# Stepwise mutation of an antibody Fv against a sulfur carrier protein

The target was the molybdopterin synthase sulfur carrier subunit from Planctomycetota.

Target sequence: MKLTLEWMSQLRVAAGTALQVLDCPDGVHLTEALEQAIAELPDDRSEALRPLVLVDGRRVSALLVALDGVQVLTDGNPELRPGSTLVLSSPIAGG

Starting Fv, numbered sequentially along each chain: VH: EVQLQQSGPELVKPGASVKISCKASGYVSIFDHFNWMKQSPEKSLEWIGEIMLFFGITTDNQKFKAKATLTVDKSSSTAYMQLKSLTSEDSAVYYCARDLADYWGQGTSVTVSS VL: DIVLTQSPASLAVSLGQRATISCRASESVRKNLLNFLQWYQQKPGQPPKVLIYAADELESGVPARFSGSGSGTDFSLNIHPVEEDDIAMYFCQQHVAAPLTFGGGTKLEIK

Predicted starting complex, target first:
């Protein structure tokens, strides 16, 4: 199934791209999709991005995530649907 | 793609206030930030602060906290900056910029003259 | 606040030669293996335009004659070969920590 990720702010800098399209297994959950997205980037991007997104297989608490452009995900690890779009952002440090 | 349109130039007297608008056209993401910068003649750019369009959450430069107030109208995709108690030192071009300052408005000239 | 010091303040370079602009940060702008430093070009009467992000990554549509280098606190923007279209002000900017800060700028001219 296809997913689209929009990396914003410092995450865009770390990822080296604003948009990433994934082809994931059906029934993928949020953290699994994030792990796959990170792993598909070049190694230097993956190393920079991972600590901003995932720690110990869980999303970083400061990570902002929205599903389908409008649904902010405050916590949890939902199953994603085909064609879903994720918007991801990280606040600037010190702010 | 995305364009930022700022309000026109302002010529004002000392002590007055001015409100500058910055309207985004095109796609705006739920976590988009609007940044505000001041550029005085022969001075570097200074960051005033940022505001999230959909949530109204601000991060302010303490240097400008008493001078500038940032607000948003999410229904019109418009950010605002109000400058108060204007002095000649506030005369500058003011810019809005999206996200990490990768898309900039055309600038708004503010001239404070007695 | 992180202070960015640019040098030189003004630079005159012959067409086809190399221009080198320095930016020094008072504190490291490196976080998670990336340098959160951008370079901007500003032509007269225009807003700044991003050239380089992450200290050394070329923004889409920017000519390859622009390049960035450096890490931590010391950074350089290189333009080689210099063309007439490069007459502008150049700024570095950090976005590792609020408040966001800019260098004082470097004016590039053709001699």

All structures and outcomes here came from computed predictions, not from measurements.

## Step 1: heavy L100→H + light L34→I

Heavy L100→H + light L34→I rendered the binder about as potent, in prediction, as the starting Fv, which remained the working design. In CDR-H3, histidine kept the leucine's contact with target S9 and also reached target R12. In CDR-L1, isoleucine held target A14 and A48 but let go of target V13. With one hydrogen bond gained elsewhere and another lost, the small changes may have cancelled.

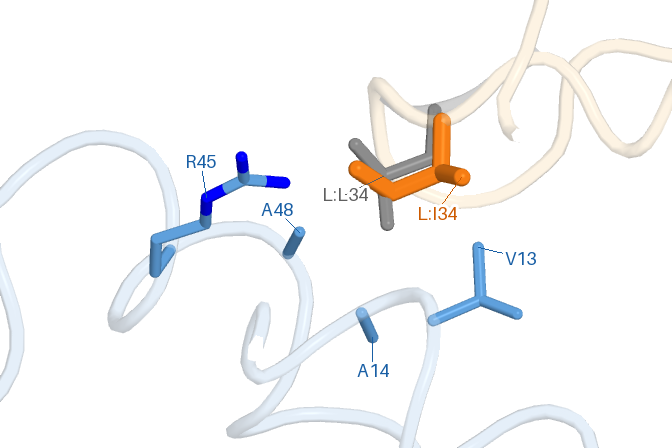
Light L34→I, old side chain in gray and new in orange, with target V13, A14, R45 and A48 in blue. These views use one predicted model apiece and draw its polar contacts as dashes; the text goes by what most predictions agree on, which may be fewer bonds.

## Step 2: heavy F31→N + heavy D99→V + light L33→G + light A98→L

Predicted binding strength for this variant was far lower than for the working design, and it was discarded. Heavy F31 had lain across a largely hydrophobic patch of target L64, V65, A66, V72, V87 and S89, while heavy D99 had formed a salt bridge with target R12. Light L33 had touched target E47, and light A98 had shared a backbone hydrogen bond with target A93. The variant could not be placed reliably on the target. Losing the aromatic ring was a plausible cause, though not an isolated one.

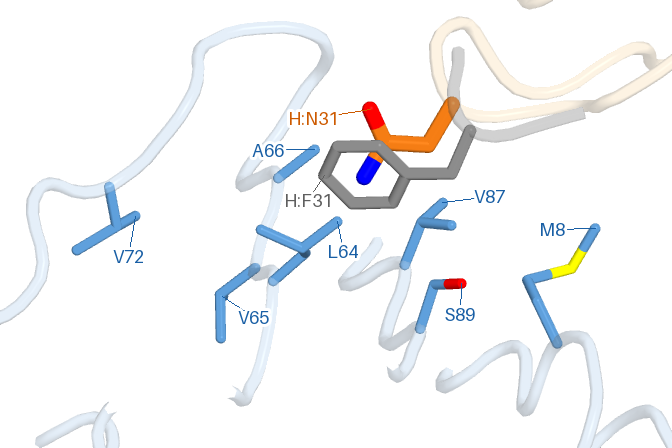
Heavy F31→N, with target M8, L64, V65, A66, V72, V87 and S89.

## Step 3: heavy F55→L + light L100→R

Grafting heavy F55→L + light L100→R onto the working design left its modelled grip about unchanged, so neither was kept. The smaller leucine in CDR-H2 almost lost contact with target V72. Arginine in CDR-L3 rested against target I92 as leucine had, perhaps through its aliphatic stem. Both positions appeared to have some tolerance.

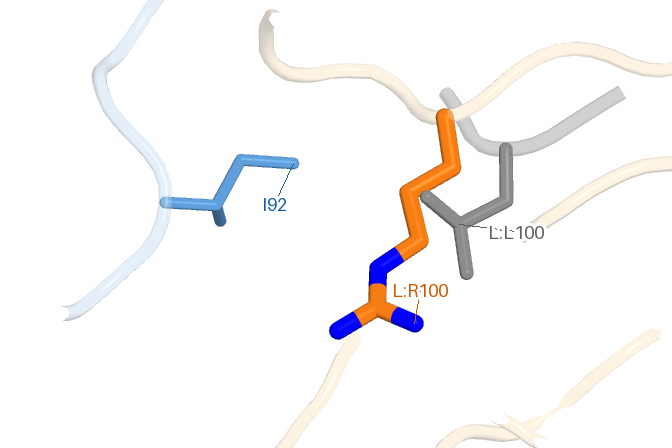
Light L100→R beside target I92.

## Step 4: light V96→M

Light V96→M left the binder's expected potency about the same and was not retained. In CDR-L3, valine had only grazed target Q10, I92 and A93, and methionine only grazed target I92, A93 and G95. Neither side chain seemed to contribute much.

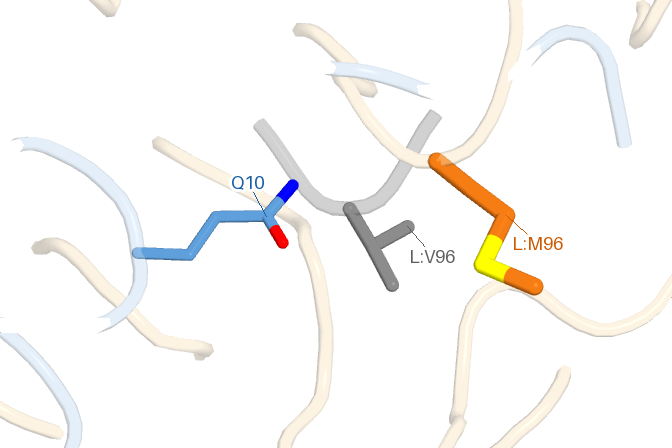
Light V96→M beside target Q10.

## Step 5: heavy S29→R

Computed binding strength for the heavy S29→R variant was higher, and it became the working design. Serine in CDR-H1 had touched target M8. Arginine preserved that contact and added a salt bridge to target E6, on a strand. Its reach and positive charge probably explained the gain, which came even though heavy D99 lost its hydrogen bonds to target S9.

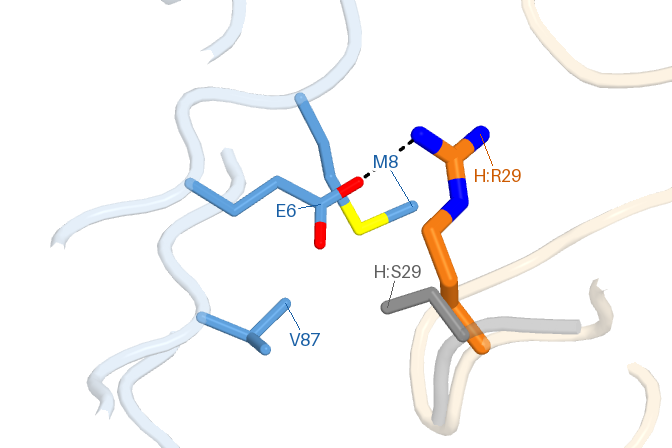
Heavy S29→R, with target E6, M8 and V87.

## Step 6: heavy I30→Y + light F36→Y

Adding heavy I30→Y + light F36→Y loosened the working design's predicted grip, and the pair was dropped. Heavy I30 had leaned on target V70, whereas tyrosine met target E6 and V87. Light Y36 kept the contact with target Q10 and added target V13. The binder shifted, making new contacts with target L64 and S89 but parting heavy Y27 from target E6 and heavy R29 from target M8. The extra bulk in CDR-H1 may have displaced its neighbours.

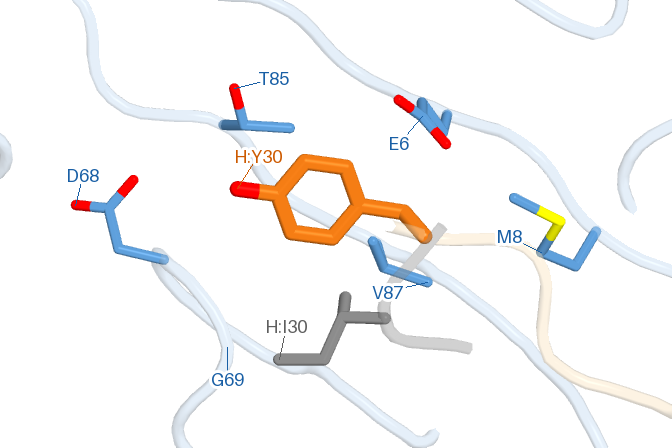
Heavy I30→Y, with the old binder laid onto the new pose, near target E6, M8, G69 and V87.

## Step 7: heavy E50→M + heavy I57→T + light E57→R + light A97→M

These mutations rendered the binder more potent in prediction, and all four entered the working design. Heavy M50 settled against target I92, a hydrophobic residue that glutamate had only brushed. Light R57 gave up a salt bridge to target R45, placing like charges close together, but gained a hydrogen bond to the backbone of target V13. Heavy position 57 made no lasting contact before or after, and light position 97 stayed marginal.

Elsewhere, heavy I30 reached target A66, light N32 reached target L52, and light A98 gained a backbone hydrogen bond with target G95. A better fit around the target's C-terminal tail may have helped, but no single mutation could be credited.

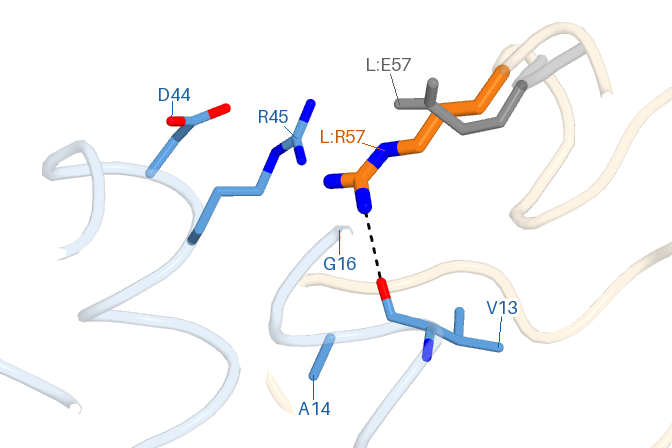
Light E57→R, with target V13, A14, G16, D44 and R45.

## Step 8: heavy D32→G + heavy D99→N + light K31→P + light Y53→D

Modelled binding strength for this variant fell below that of the working design, which stood. The first three positions had made only glancing contacts, and light framework position 53 touched target V13 as either tyrosine or aspartate. The clearer losses lay elsewhere: heavy Y27 left target E6, and light N32 left target L52. Glycine and proline alter backbone flexibility, so they may have reshaped CDR-H1 and CDR-L1.

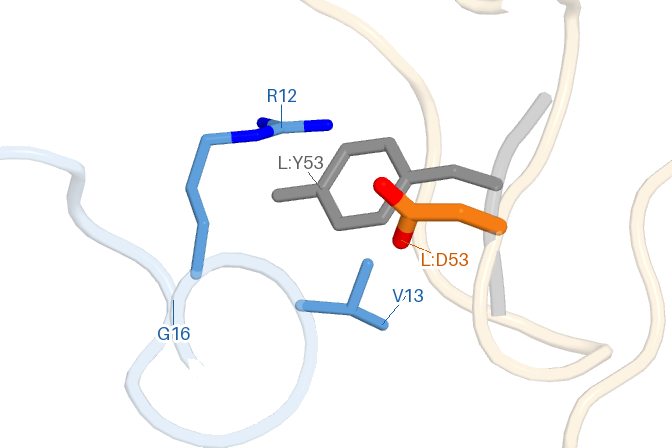
Light Y53→D, with target R12, V13 and G16.

## Step 9: heavy L100→F

Grafting heavy L100→F onto the working design weakened its computed hold, so leucine stayed. The ring kept the contact with target S9 and extended to target Q10 and I92, while light L100 lost its contact with target I92. Crowding between the loops was possible, but the contacts alone did not explain the decline.

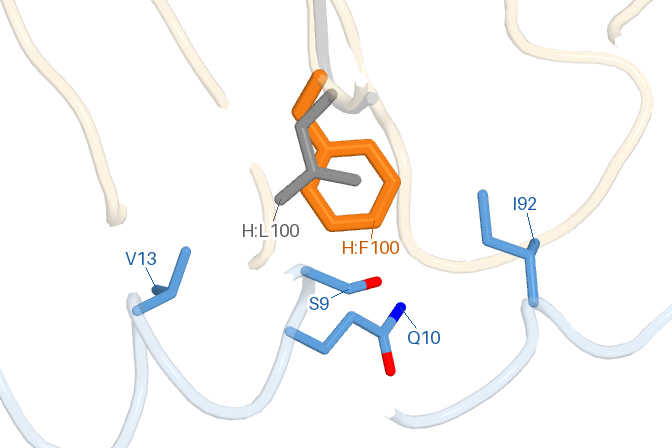
Heavy L100→F, with target S9, Q10, V13 and I92.

## Step 10: light A98→E

Light A98→E left the binder about equally potent in prediction and was not adopted. Glutamate retained the backbone hydrogen bonds with target A93 and G95, which need no particular side chain. It also lay against target I92, a gain perhaps offset by light N32 slipping off target L52.

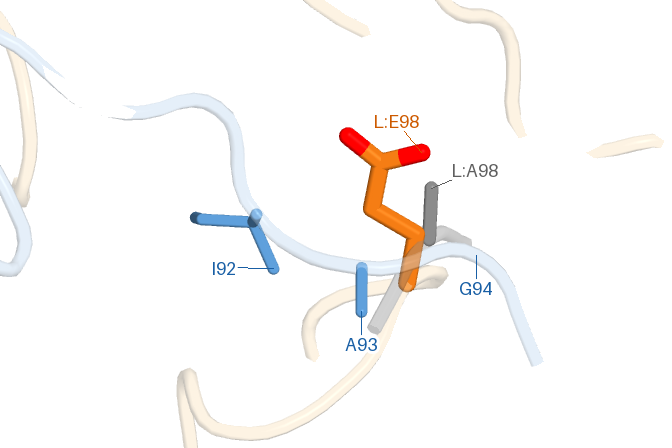
Light A98→E, with target I92, A93 and G94.

## Step 11: heavy A101→L + light A98→T

Expected binding strength for the heavy A101→L + light A98→T variant was higher, and both mutations joined the working design. Threonine kept the backbone hydrogen bonds and added contact with target I92, which a small, uncharged, branched side chain may suit better than glutamate. Light M97 closed onto target G95, while light L100 drew back from target I92. Heavy position 101 had no stable target contact as either residue, although an indirect effect on CDR-H3 could not be excluded.

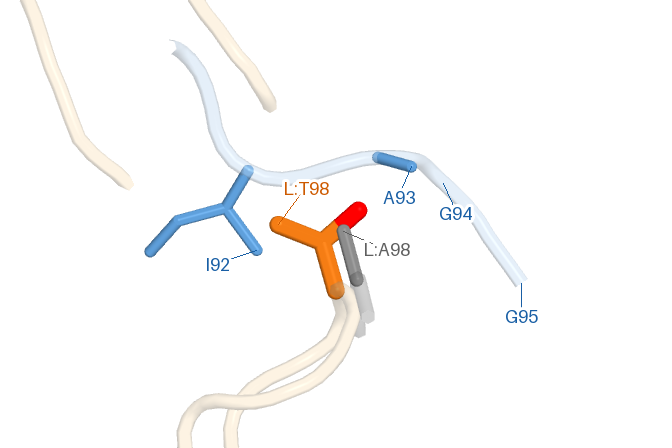
Light A98→T, with target I92, A93, G94 and G95.

## Step 12: heavy Y27→D + heavy F31→S + heavy D102→W + light L34→V

Introducing this set loosened the working design's predicted grip, and it was set aside. Heavy D27 lost the tyrosine's hydrogen bond and packing with target E6. Heavy S31 merely skimmed the patch that phenylalanine had covered, and light V34 kept target A14 but lost target V13 and A48. Together these losses apparently outweighed the new packing of heavy W102 against target R12 and V13 and a restored salt bridge from heavy D99 to target R12.

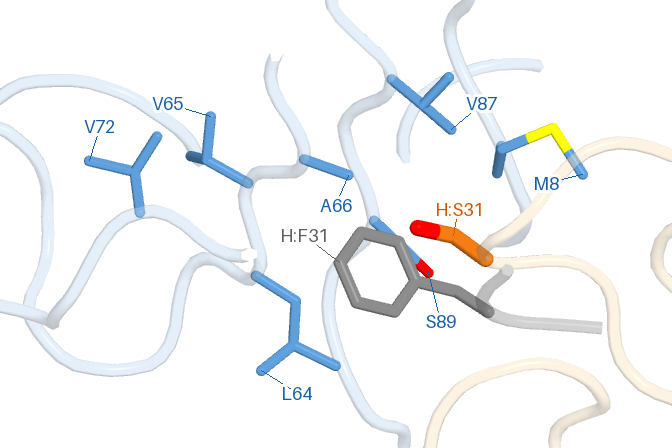
Heavy F31→S, with target M8, L64, V65, A66, V72, V87 and S89.

## Step 13: heavy L100→N + light F36→Y + light R57→Q + light L100→Y

These mutations lowered the binder's modelled potency relative to the working design, and none was kept. Light Q57 lost the arginine's hydrogen bond to the backbone of target V13 and most of its contact with target R45. Light Y100 moved onto target I92, while light T98 came off it. Heavy N100 added a hydrogen bond to the backbone of target S9, and light Y36 kept the same partners as phenylalanine. The losses at light positions 57 and 98 may have mattered, but the cause was unresolved.

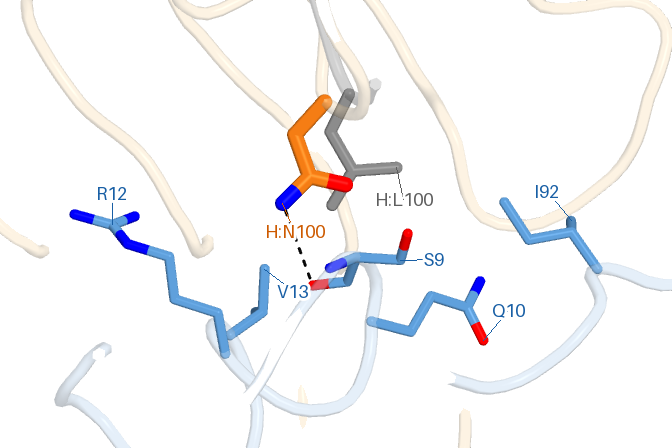
Heavy L100→N, with target S9, Q10, R12, V13 and I92.

## Step 14: heavy R29→H + heavy I30→R + heavy D99→G + light T98→I

Predicted binding strength for this variant was far lower than for the working design, which was retained. Heavy H29 offered target E6 a hydrogen bond in place of the salt bridge, and heavy R30 traded hydrophobic contact with target V70 for the backbone of target G69. Heavy Y27 lost target E6, and heavy F31 lost target M8. Heavy G99 gave up only a faint contact, while light I98 touched more of the target's tail. Disruption of CDR-H1 therefore seemed the likeliest explanation.

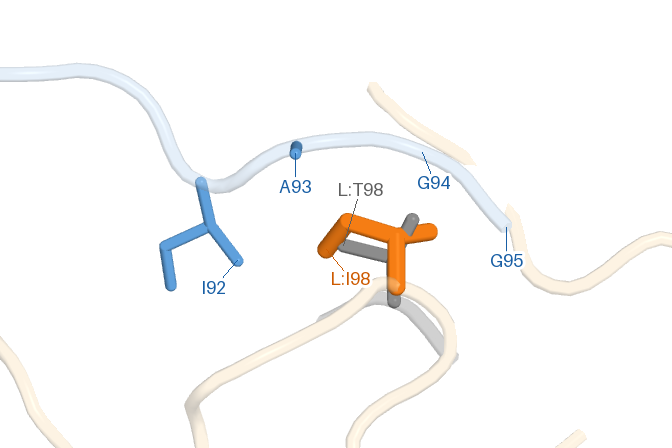
Light T98→I, with target I92, A93, G94 and G95.

## Step 15: heavy R29→Y

Placing heavy R29→Y in the working design loosened its computed grip, so arginine remained. Tyrosine hydrogen-bonded to target E6 and lay against target M8 and V87, but it could not form the salt bridge. Heavy Y27 again lost target E6, and heavy F31 lost target M8. The extra packing apparently did not make up for the missing charge and disturbed neighbours.

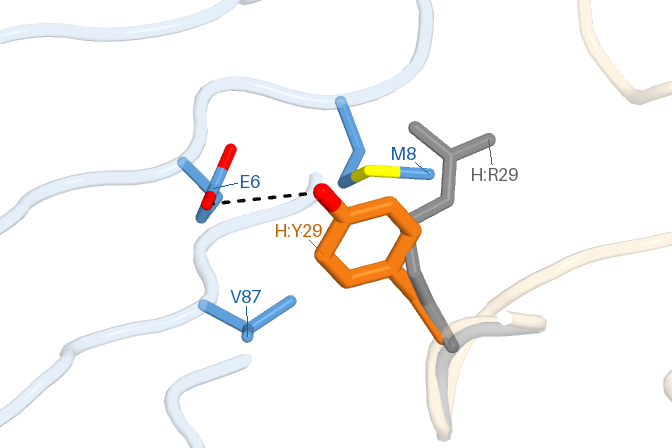
Heavy R29→Y, with target E6, M8 and V87.

## The final design

The best design overall came from step 11 and carried heavy S29→R + E50→M + I57→T + A101→L and light E57→R + A97→M + A98→T. It was predicted to bind far better than the starting Fv, with a confidently modelled interface.

Final sequences: VH: EVQLQQSGPELVKPGASVKISCKASGYVRIFDHFNWMKQSPEKSLEWIGMIMLFFGTTTDNQKFKAKATLTVDKSSSTAYMQLKSLTSEDSAVYYCARDLLDYWGQGTSVTVSS VL: DIVLTQSPASLAVSLGQRATISCRASESVRKNLLNFLQWYQQKPGQPPKVLIYAADRLESGVPARFSGSGSGTDFSLNIHPVEEDDIAMYFCQQHVMTPLTFGGGTKLEIK

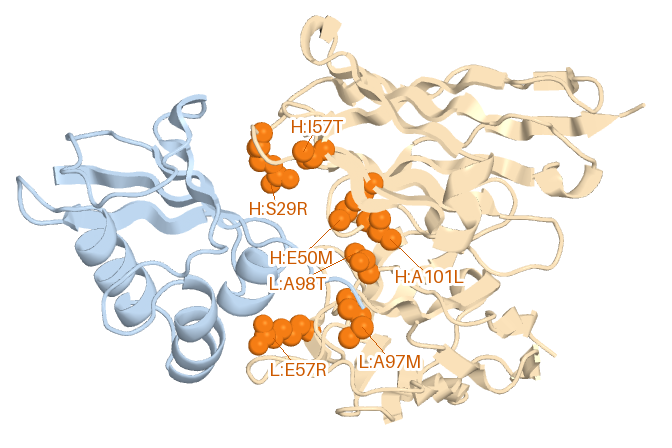
The final complex, with the target in pale blue, the binder in pale orange and side chains that differ from the start as orange spheres.

## What the predictions favored for this target

On the heavy chain, the predictions favored a CDR-H1 that combined charge with hydrophobic packing. Arginine at heavy position 29, paired with target E6, had the clearest support, beating both serine and tyrosine in single mutations. Aromatic heavy F31 covered the target's hydrophobic strands, aliphatic heavy I30 met target V70, and heavy Y27 hydrogen-bonded to target E6, although these three were tested only in combinations.

On the light chain, the favored design set hydrophobic L34 and F36 against the target's helices, with light R57 reaching the backbone of target V13. Light position 98 held the target's tail through backbone hydrogen bonds. Threonine there and methionine at heavy position 50 each brought uncharged packing to target I92 as part of a favorable combination.

The predictions disfavored phenylalanine at heavy position 100, along with combinations that put a small polar residue at heavy position 31, or tyrosine or arginine at heavy position 30. Added contacts alone were a poor guide, and every variant that pulled heavy Y27 away from target E6 was predicted to bind less well.